Designing a minibinder for a very short patch repair endonuclease

The binder covers a mostly helical surface of a very short patch repair endonuclease from Verrucomicrobiota. That surface combines the target's N-terminal stretch, rich in arginine, lysine and isoleucine, with an aromatic patch bordered by loops. Every structure here is a model, and every statement about binding comes from a computed assessment of the interface, not a measurement.

Target sequence: MADIYDRAKRSQIMSAIKGRGNLSTEERLRKLLVKNGISGWRRHLHSLPGKPDFTFPKQRVCIFVHGCFWHGCPHCYKPPKTNKRFWREKIAYNKKKDRRDARQLRERGYSVLTVWECKLRNEDAIARRIKRFVSL

Starting binder, a three-helix design of 76 residues: MSYEEILEALEEMAEEAIEMFPGSEFSEELEFFLAELRELTRLYREGMPLGEFHDLLKDFAERFFAYLDYIEEEQR

In silico complex, binder last:
């Protein structure tokens, strides 16, 4: 009875995970934007389809930062060695949702930019690509 | 806590919860959580980029703890 209802233990685990928030894919792109002097963005515009990680309201640009495994990166995705059907179906669903969200955003007049986690290593290229999209 | 310690703690909690409700719909759903957690652990050990792993682990823990809350509510 006590172990699954140990709220202190759950809180400790959740706190430890949240304390690593600097490792999140969104946080990595935020740091890149700041370091490269790219401004004019907002995070977490709740009313937009797919809840883009970053939005440039004046330029009507949305940015999604995608983890390469979860979203099936065309550049570097490596299928898992086990449970291939489970992961194939889960990733296929995610990709379908990504396409739907992007379509809905474009219908609202937004340009949609996807930044893959694997590409974050090339900071200069990503910064140039983003600047081009937002006319900086 | 290291990611290894977090993963081990979550696995222990899931295993203990399953044992508390043998043959129930609770344990059946918890088995799905445990299977997902073991896949996340494997992906971590295979070198999944830590940004993506962090996002997946946080999502998992939120859903898992919400389900434990649900079980607690149903047991009152």
């Amino acid at each position: 009875m006590a172990d699954i209802y140990d709220r202190a233990k759950r809180s400790q685990i959740m706190s430890a995970i949240k304390g690593r928030g600097n490792l999140s894919t969104e946080e990595r792109l935020r740091k890149l934007l700041v370091k490269n002097g790219i401004s004019g963005w907002r995070r977490h515009l709740h009313s937009l389809p797919g809840k883009p990680d970053f939005t440039f309201p004046k330029q009507r640009v949305c940015i999604f930062v995608h983890g390469c495994f979860w979203h099936g990166c065309p550049h570097c995705y490596k299928p898992p060695k086990t449970n291939k059907r489970f992961w194939r179906e889960k990733i296929a669903y995610n990709k379908k949702k990504d396409r739907r969200d992007a379509r809905q955003l474009r219908e609202r007049g937004y340009s949609v930019l996807t930044v893959w986690e694997c590409k974050l290593r090339n900071e200069d290229a990503i910064a140039r690509r983003i600047k081009r999209f937002v006319s900086l | 806590m290291s990611y290894e310690e977090i993963l081990e703690a979550l696995e222990e909690m899931a295993e203990e919860a399953i044992e508390m409700f043998p043959g129930s719909e609770f344990s059946e759903e918890l088995e799905f959580f445990l299977a997902e957690l073991r896949e996340l652990t494997r992906l971590y050990r295979e070198g999944m980029p830590l940004g993506e792993f962090h996002d997946l682990l946080k999502d998992f823990a939120e859903r898992f703890f919400a389900y434990l809350d649900y079980i607690e509510e149903e047991q009152r």

Each candidate makes one or more mutations in the parent, the best binder so far, and is compared with it.

If we introduce S2T, does binding go down?

Prediction: No, it holds steady. Serine and threonine at this position near the binder's N-terminus both only graze target Arg20, so the extra methyl group finds little to do. The parent stays.

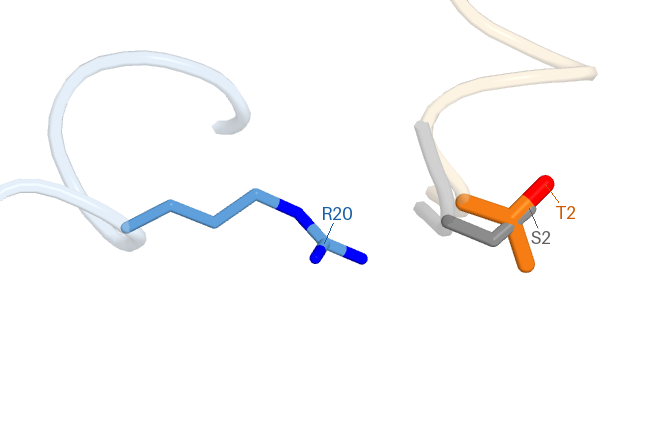
S2T beside target Arg20, with the old side chain gray, the new one orange and target residues blue. In every panel, a dashed line is a polar contact in that particular model; the text counts only contacts that most of the models share.

Should E39A and L56M go into the affinity-maturation round?

Prediction: Yes; they seem to boost binding. In binder helix 2, Ala39 gives up the glutamate's hydrogen bonds to target Asn83 and Trp87 but packs against both and adds Phe86. In helix 3, Met56 extends the leucine's contact with target Trp70 to Phe69 and Trp87. Binder Glu46 also gains a hydrogen bond to the backbone of target Lys81. Nonpolar side chains plausibly suit this aromatic patch, though neither mutation can be credited alone. This candidate becomes the parent.

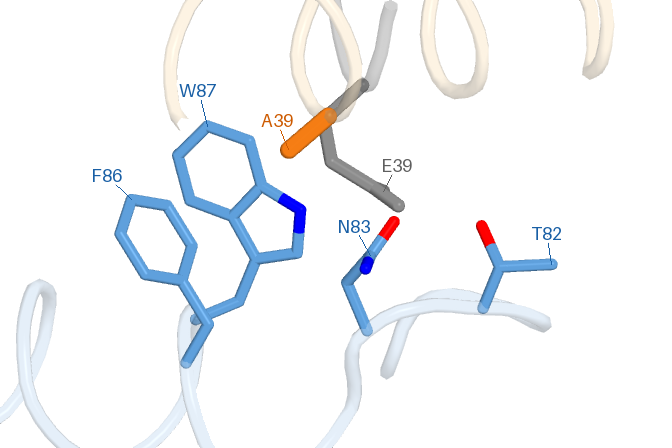
E39A with target Thr82, Asn83, Phe86 and Trp87.

What happens to binding if we go with F21A, R42L and H54K?

Prediction: It is roughly unchanged. Ala21, in a binder loop, loses the phenylalanine's contact with target Ile4. Leu42 in helix 2 still touches target Thr82 but cannot hydrogen-bond to Asn83. Lys54 in helix 3 trades the histidine's hydrogen bond to the target's Ile17 backbone for bonds to the backbone of Lys18, Arg20 and Asn22. Gains and losses may cancel, and the parent stays.

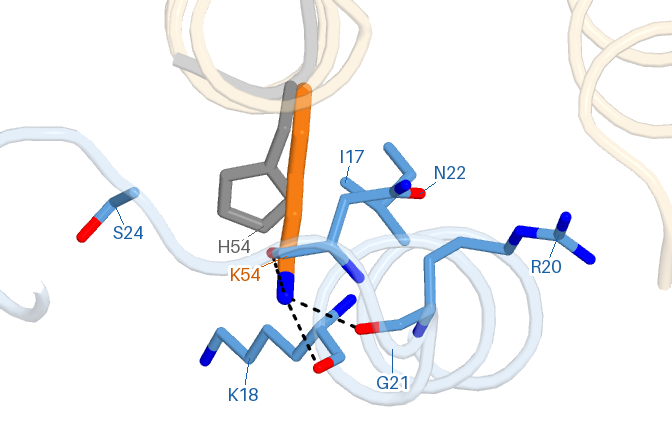
H54K with target Ile17, Lys18, Arg20, Gly21, Asn22 and Ser24.

Does the candidate with E12D, E16D and E52K show enhanced affinity over the parent?

Prediction: No, it is greatly diminished. Binder positions 12 and 16, in helix 1, have little target contact before or after. Glu52 in helix 3 hydrogen-bonds to the backbone of target Cys68, Phe69 and Trp70, despite lying near the like-charged Glu117. Lys52 touches Glu117 but loses those bonds, and binder Glu46 lets go of target Lys81. Backbone anchoring probably matters more than the nearby charge, although E52K is not tested alone. The candidate is discarded.

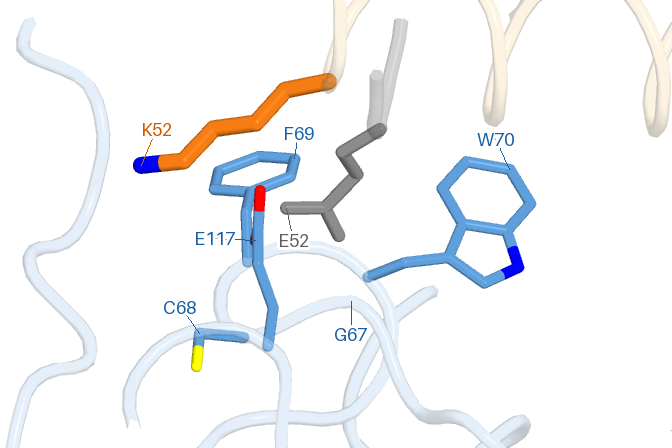
E52K with target Gly67, Cys68, Phe69, Trp70 and Glu117.

If we introduce M1T, I6W and K58V, does binding go down?

Prediction: Yes, it drops. Binder Met1 lies against target Gln12, Ile13 and Ala16, whereas Thr1 makes no lasting contact. Trp6 in helix 1 keeps the isoleucine's contacts and adds target Arg20, but binder Tyr3 loses Arg20 and Ala9 loses target Ile13. Val58 in helix 3 only brushes target Ile17, where the lysine rested. Looser packing along this target helix may explain the drop. The parent stays.

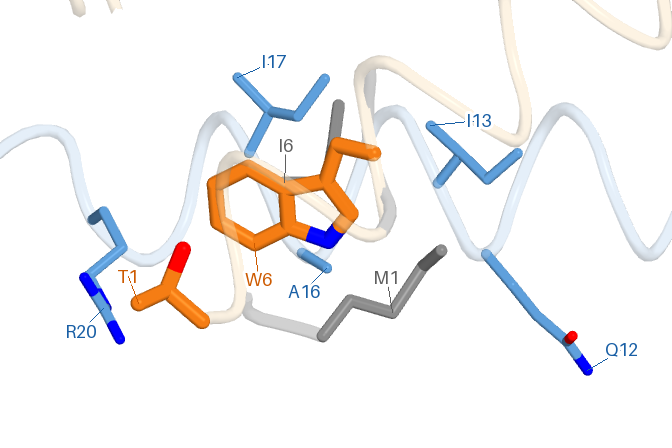
I6W and M1T with target Gln12, Ile13, Ala16, Ile17 and Arg20.

Should R42G go into the next round?

Prediction: Yes; it seems to boost binding. Gly42 in binder helix 2 loses the arginine's hydrogen bond to target Asn83 and most of its contact with Thr82, while binder Glu46 gains packing on target Pro80. Removing the side chain may let this target loop settle closer, which the earlier, bulkier leucine might not allow. This candidate becomes the parent.

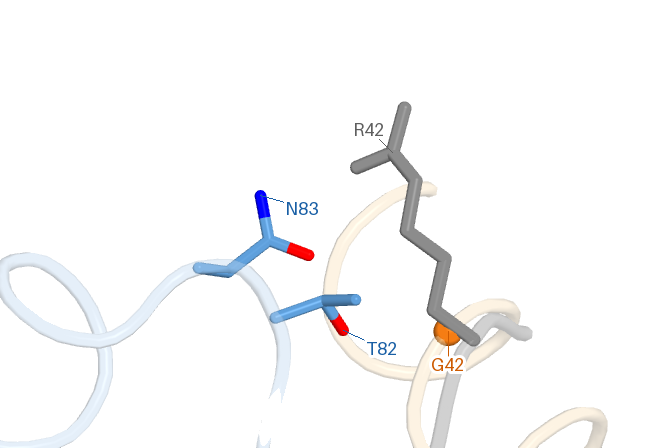
R42G with target Thr82 and Asn83.

What happens to binding if we go with S2T on this new parent?

Prediction: Nothing really changes. Binder Thr2, like the serine, again just skims target Arg20, and the mutation is left behind.

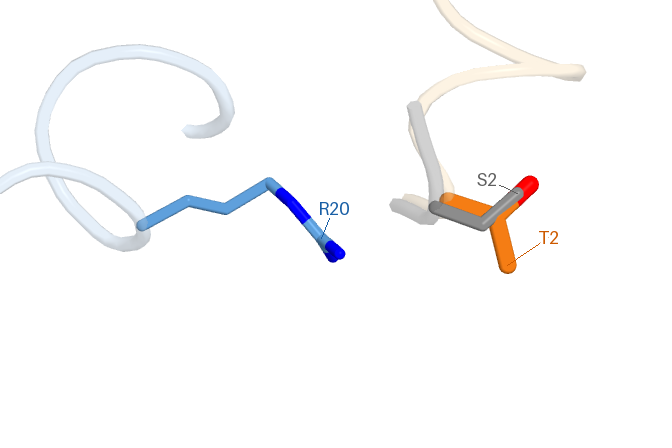
S2T with target Arg20.

Does the E72K candidate show enhanced affinity over the parent?

Prediction: No, it is comparable. Late in binder helix 3, Lys72 keeps the glutamate's packing on target Tyr5 but loses its salt bridge to Arg7, as does binder Asp69. Binder Met13 and Phe65 gain contacts with target Arg10, which may compensate. The parent stays.

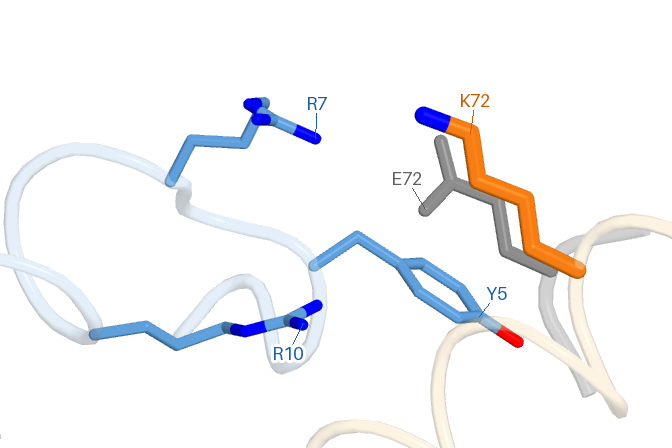
E72K with target Tyr5, Arg7 and Arg10.

If we introduce F21E, A39V and L43F, does binding go down?

Prediction: Yes, it drops sharply. Binder Glu21 loses the phenylalanine's contact with target Ile4. In helix 2, Val39 loses target Asn83 and Phe86, Phe43 loses Trp87, and both now meet Pro80. Binder Glu46 detaches from target Pro80 and Lys81. The added bulk may push helix 2 out of its seat, though the mutations cannot be separated. The candidate is discarded.

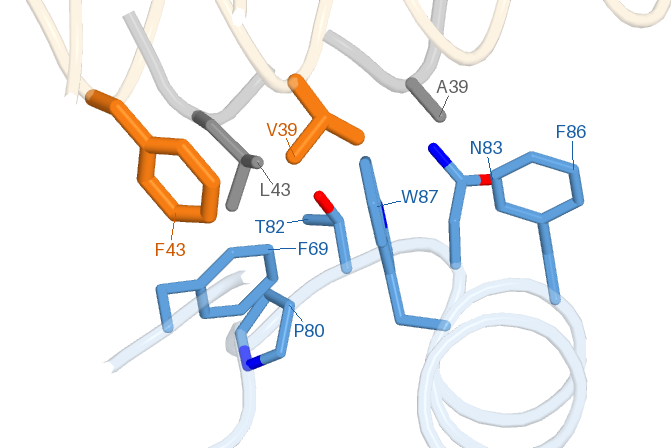
A39V and L43F with target Phe69, Pro80, Thr82, Asn83, Phe86 and Trp87.

Should M1I, A9V and E62R go into the next round?

Prediction: Optional; binding seems unaffected. Binder Ile1 loses target Gln12 and Ile13 but, unlike the earlier threonine, keeps Ala16 and the hydrogen bond from its own backbone to Arg20. Val9 in helix 1 rests on target Ile13 as alanine does, and Arg62 in helix 3 loosens the glutamate's contact with target Met14. None is carried forward.

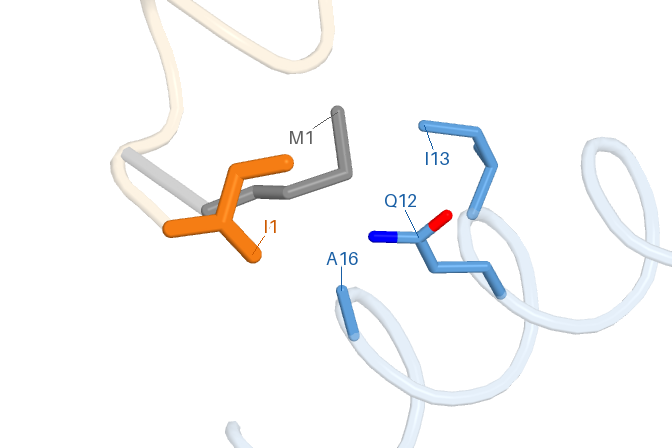
M1I with target Gln12, Ile13 and Ala16.

What happens to binding if we go with A39E and E46N?

Prediction: It gets much weaker. In binder helix 2, Glu39 regains a hydrogen bond to target Asn83 but loses Phe86. The shorter, neutral Asn46 gives up all the glutamate's contacts: packing on target Pro80 and Lys81, and hydrogen bonds to Thr82 and the loop's backbone. Losing that anchor is a likely cause, but the return of Glu39 may contribute. The parent stays.

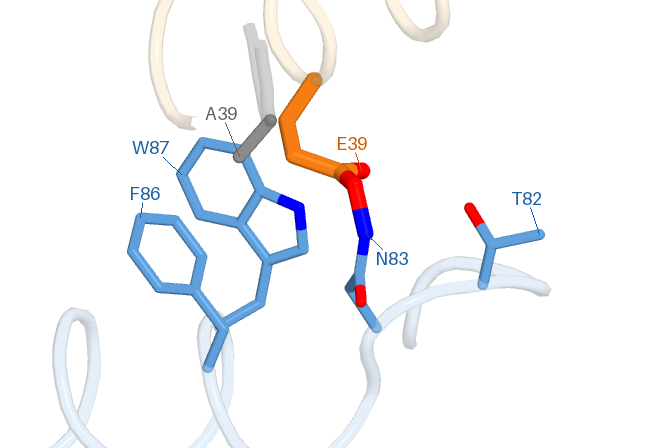
A39E with target Thr82, Asn83, Phe86 and Trp87.

Does the candidate with F21S and D55E show enhanced affinity over the parent?

Prediction: No, it is comparable. Binder Ser21 loses contact with target Ile4. Glu55 in helix 3 keeps the aspartate's hold on target Ser24 and the Thr25 backbone, and also bonds to the Thr25 side chain. Either acid appears to fit, and the parent stays.

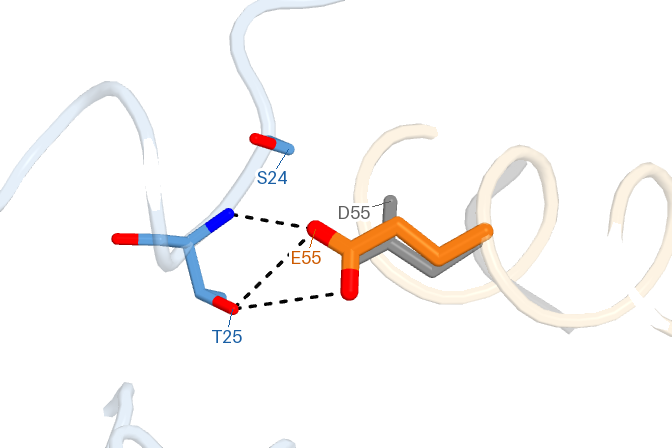
D55E with target Ser24 and Thr25.

If we introduce E36S, A39G and F65Y, does binding go down?

Prediction: Yes, it drops steeply. In binder helix 2, Ser36 and Gly39 largely withdraw from target Asn83, Phe86 and Trp87. Tyr65 in helix 3 keeps target Arg10 and Met14 but exchanges Ile13 for Tyr5. Thinner packing on the aromatic patch, a poorly placed hydroxyl, or a helix loosened by another glycine could each be responsible. The candidate is discarded.

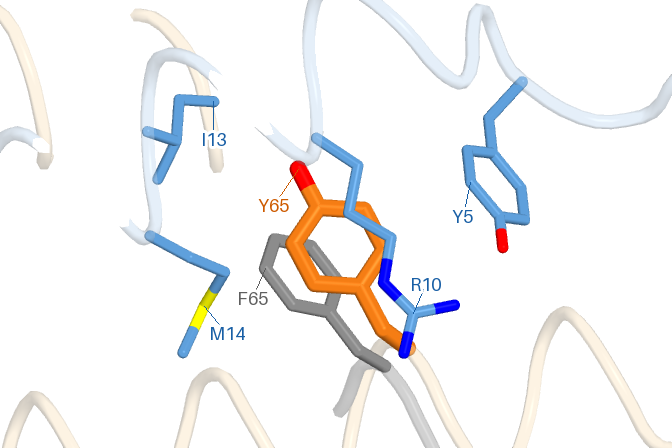
F65Y with target Tyr5, Arg10, Ile13 and Met14.

Should H54S go into the next round?

Prediction: Optional; binding seems unaffected. Ser54 in binder helix 3 scarcely reaches target Ile17, where the histidine packs, suggesting that the histidine contributes little. The parent stays.

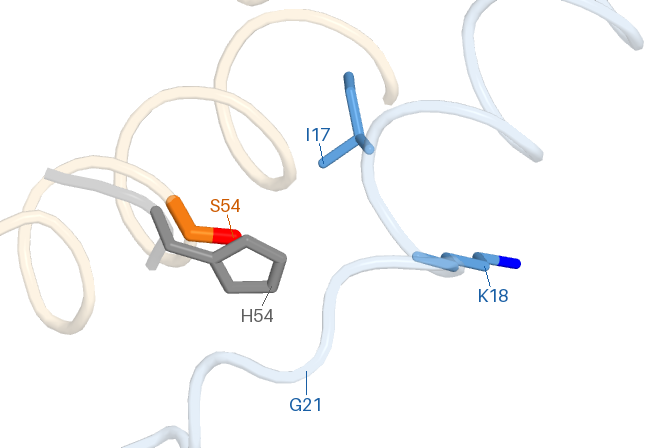
H54S with target Ile17, Lys18 and Gly21.

What happens to binding if we go with A17F?

Prediction: It stays about the same. Phe17 in binder helix 1 covers target Ile4 and Tyr5, where alanine only grazes Ile4. Binder Phe21 loses Ile4, however, so one ring may simply replace another. The mutation is not kept.

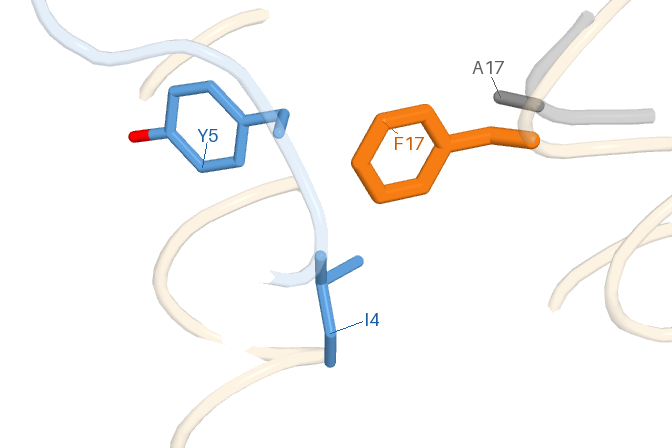
A17F with target Ile4 and Tyr5.

Does the candidate with D55E and E72M show enhanced affinity over the parent?

Prediction: No, it is comparable. Binder Glu55 preserves the aspartate's contacts with target Ser24 and Thr25. Met72 keeps target Tyr5 without the glutamate's salt bridge to Arg7, again suggesting that this bridge is dispensable. The parent stays.

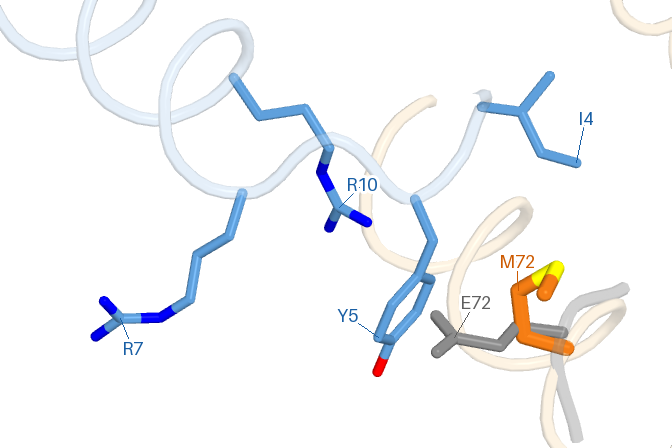
E72M with target Ile4, Tyr5, Arg7 and Arg10.

If we introduce M20E, A35Q and H54Y, does binding go down?

Prediction: No, it goes up. Glu20 in binder helix 1 touches the target's Met1, where the methionine touched Ile4. Gln35 in helix 2 packs against target Phe86, which alanine hardly reaches. Tyr54 in helix 3 spreads beyond the histidine's contact with target Ile17 to Arg20, Gly21 and Ser24. Broader coverage may explain the gain, but no single mutation can claim it. All three are kept.

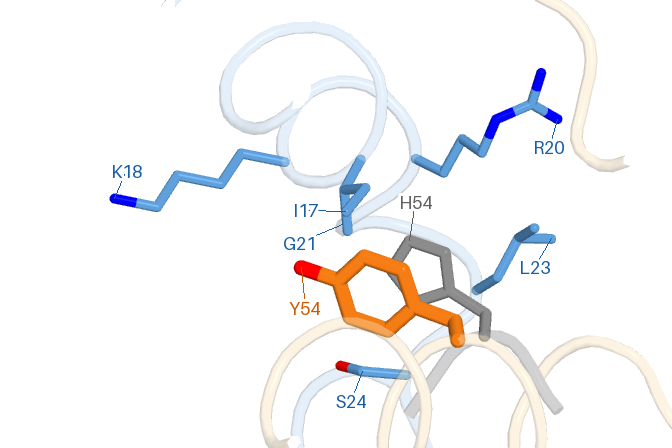
H54Y with target Ile17, Lys18, Arg20, Gly21, Leu23 and Ser24.

This last candidate is the best overall. It carries M20E, A35Q, E39A, R42G, H54Y and L56M, and is predicted to bind far better than the starting design, with a confidently modelled interface.

Final binder: MSYEEILEALEEMAEEAIEEFPGSEFSEELEFFLQELRALTGLYREGMPLGEFYDMLKDFAERFFAYLDYIEEEQR

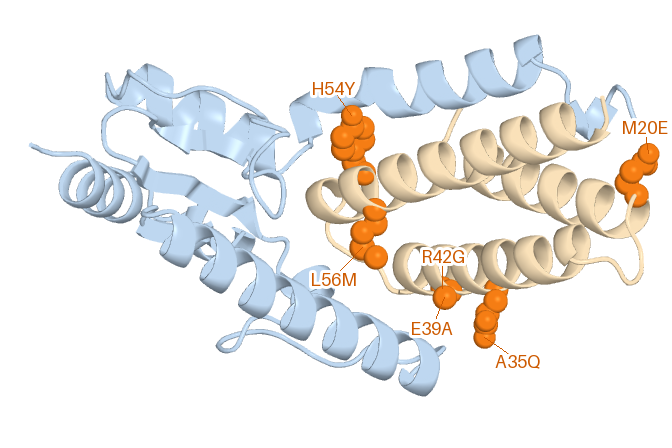
The final complex, with the target pale blue, the binder pale orange and the side chains that differ from the start as orange spheres.

The predictions favor a close, nonpolar fit on the target's aromatic patch of Phe69, Trp70, Phe86 and Trp87, supplied by binder Ala39, Leu43 and Met56, with Gln35 and Glu36 at the rim and no side chain at 42. They also favor glutamates at binder positions 46 and 52, which hydrogen-bond to the target's backbone at Lys81 to Thr82 and Cys68 to Trp70, respectively.

Along the target's N-terminal stretch, the favored design lays binder Met1, Ile6, Leu10, Tyr54, Leu57, Lys58 and Phe65 over the surface around target Ile13 and Ile17. Binder Asp69 pairs with target Arg7 and Arg10, and an acid at 55 meets target Thr25. Binder positions 2, 17, 21 and 72 appear tolerant.

The changes to avoid all come from combined mutations, so each is a suspect rather than a proven cause. Predicted binding suffers in candidates that replace Glu46 or Glu52, move position 39 away from alanine, enlarge Ile6 or Leu43, shorten Glu36 or Lys58, put threonine at position 1, or add a hydroxyl to Phe65.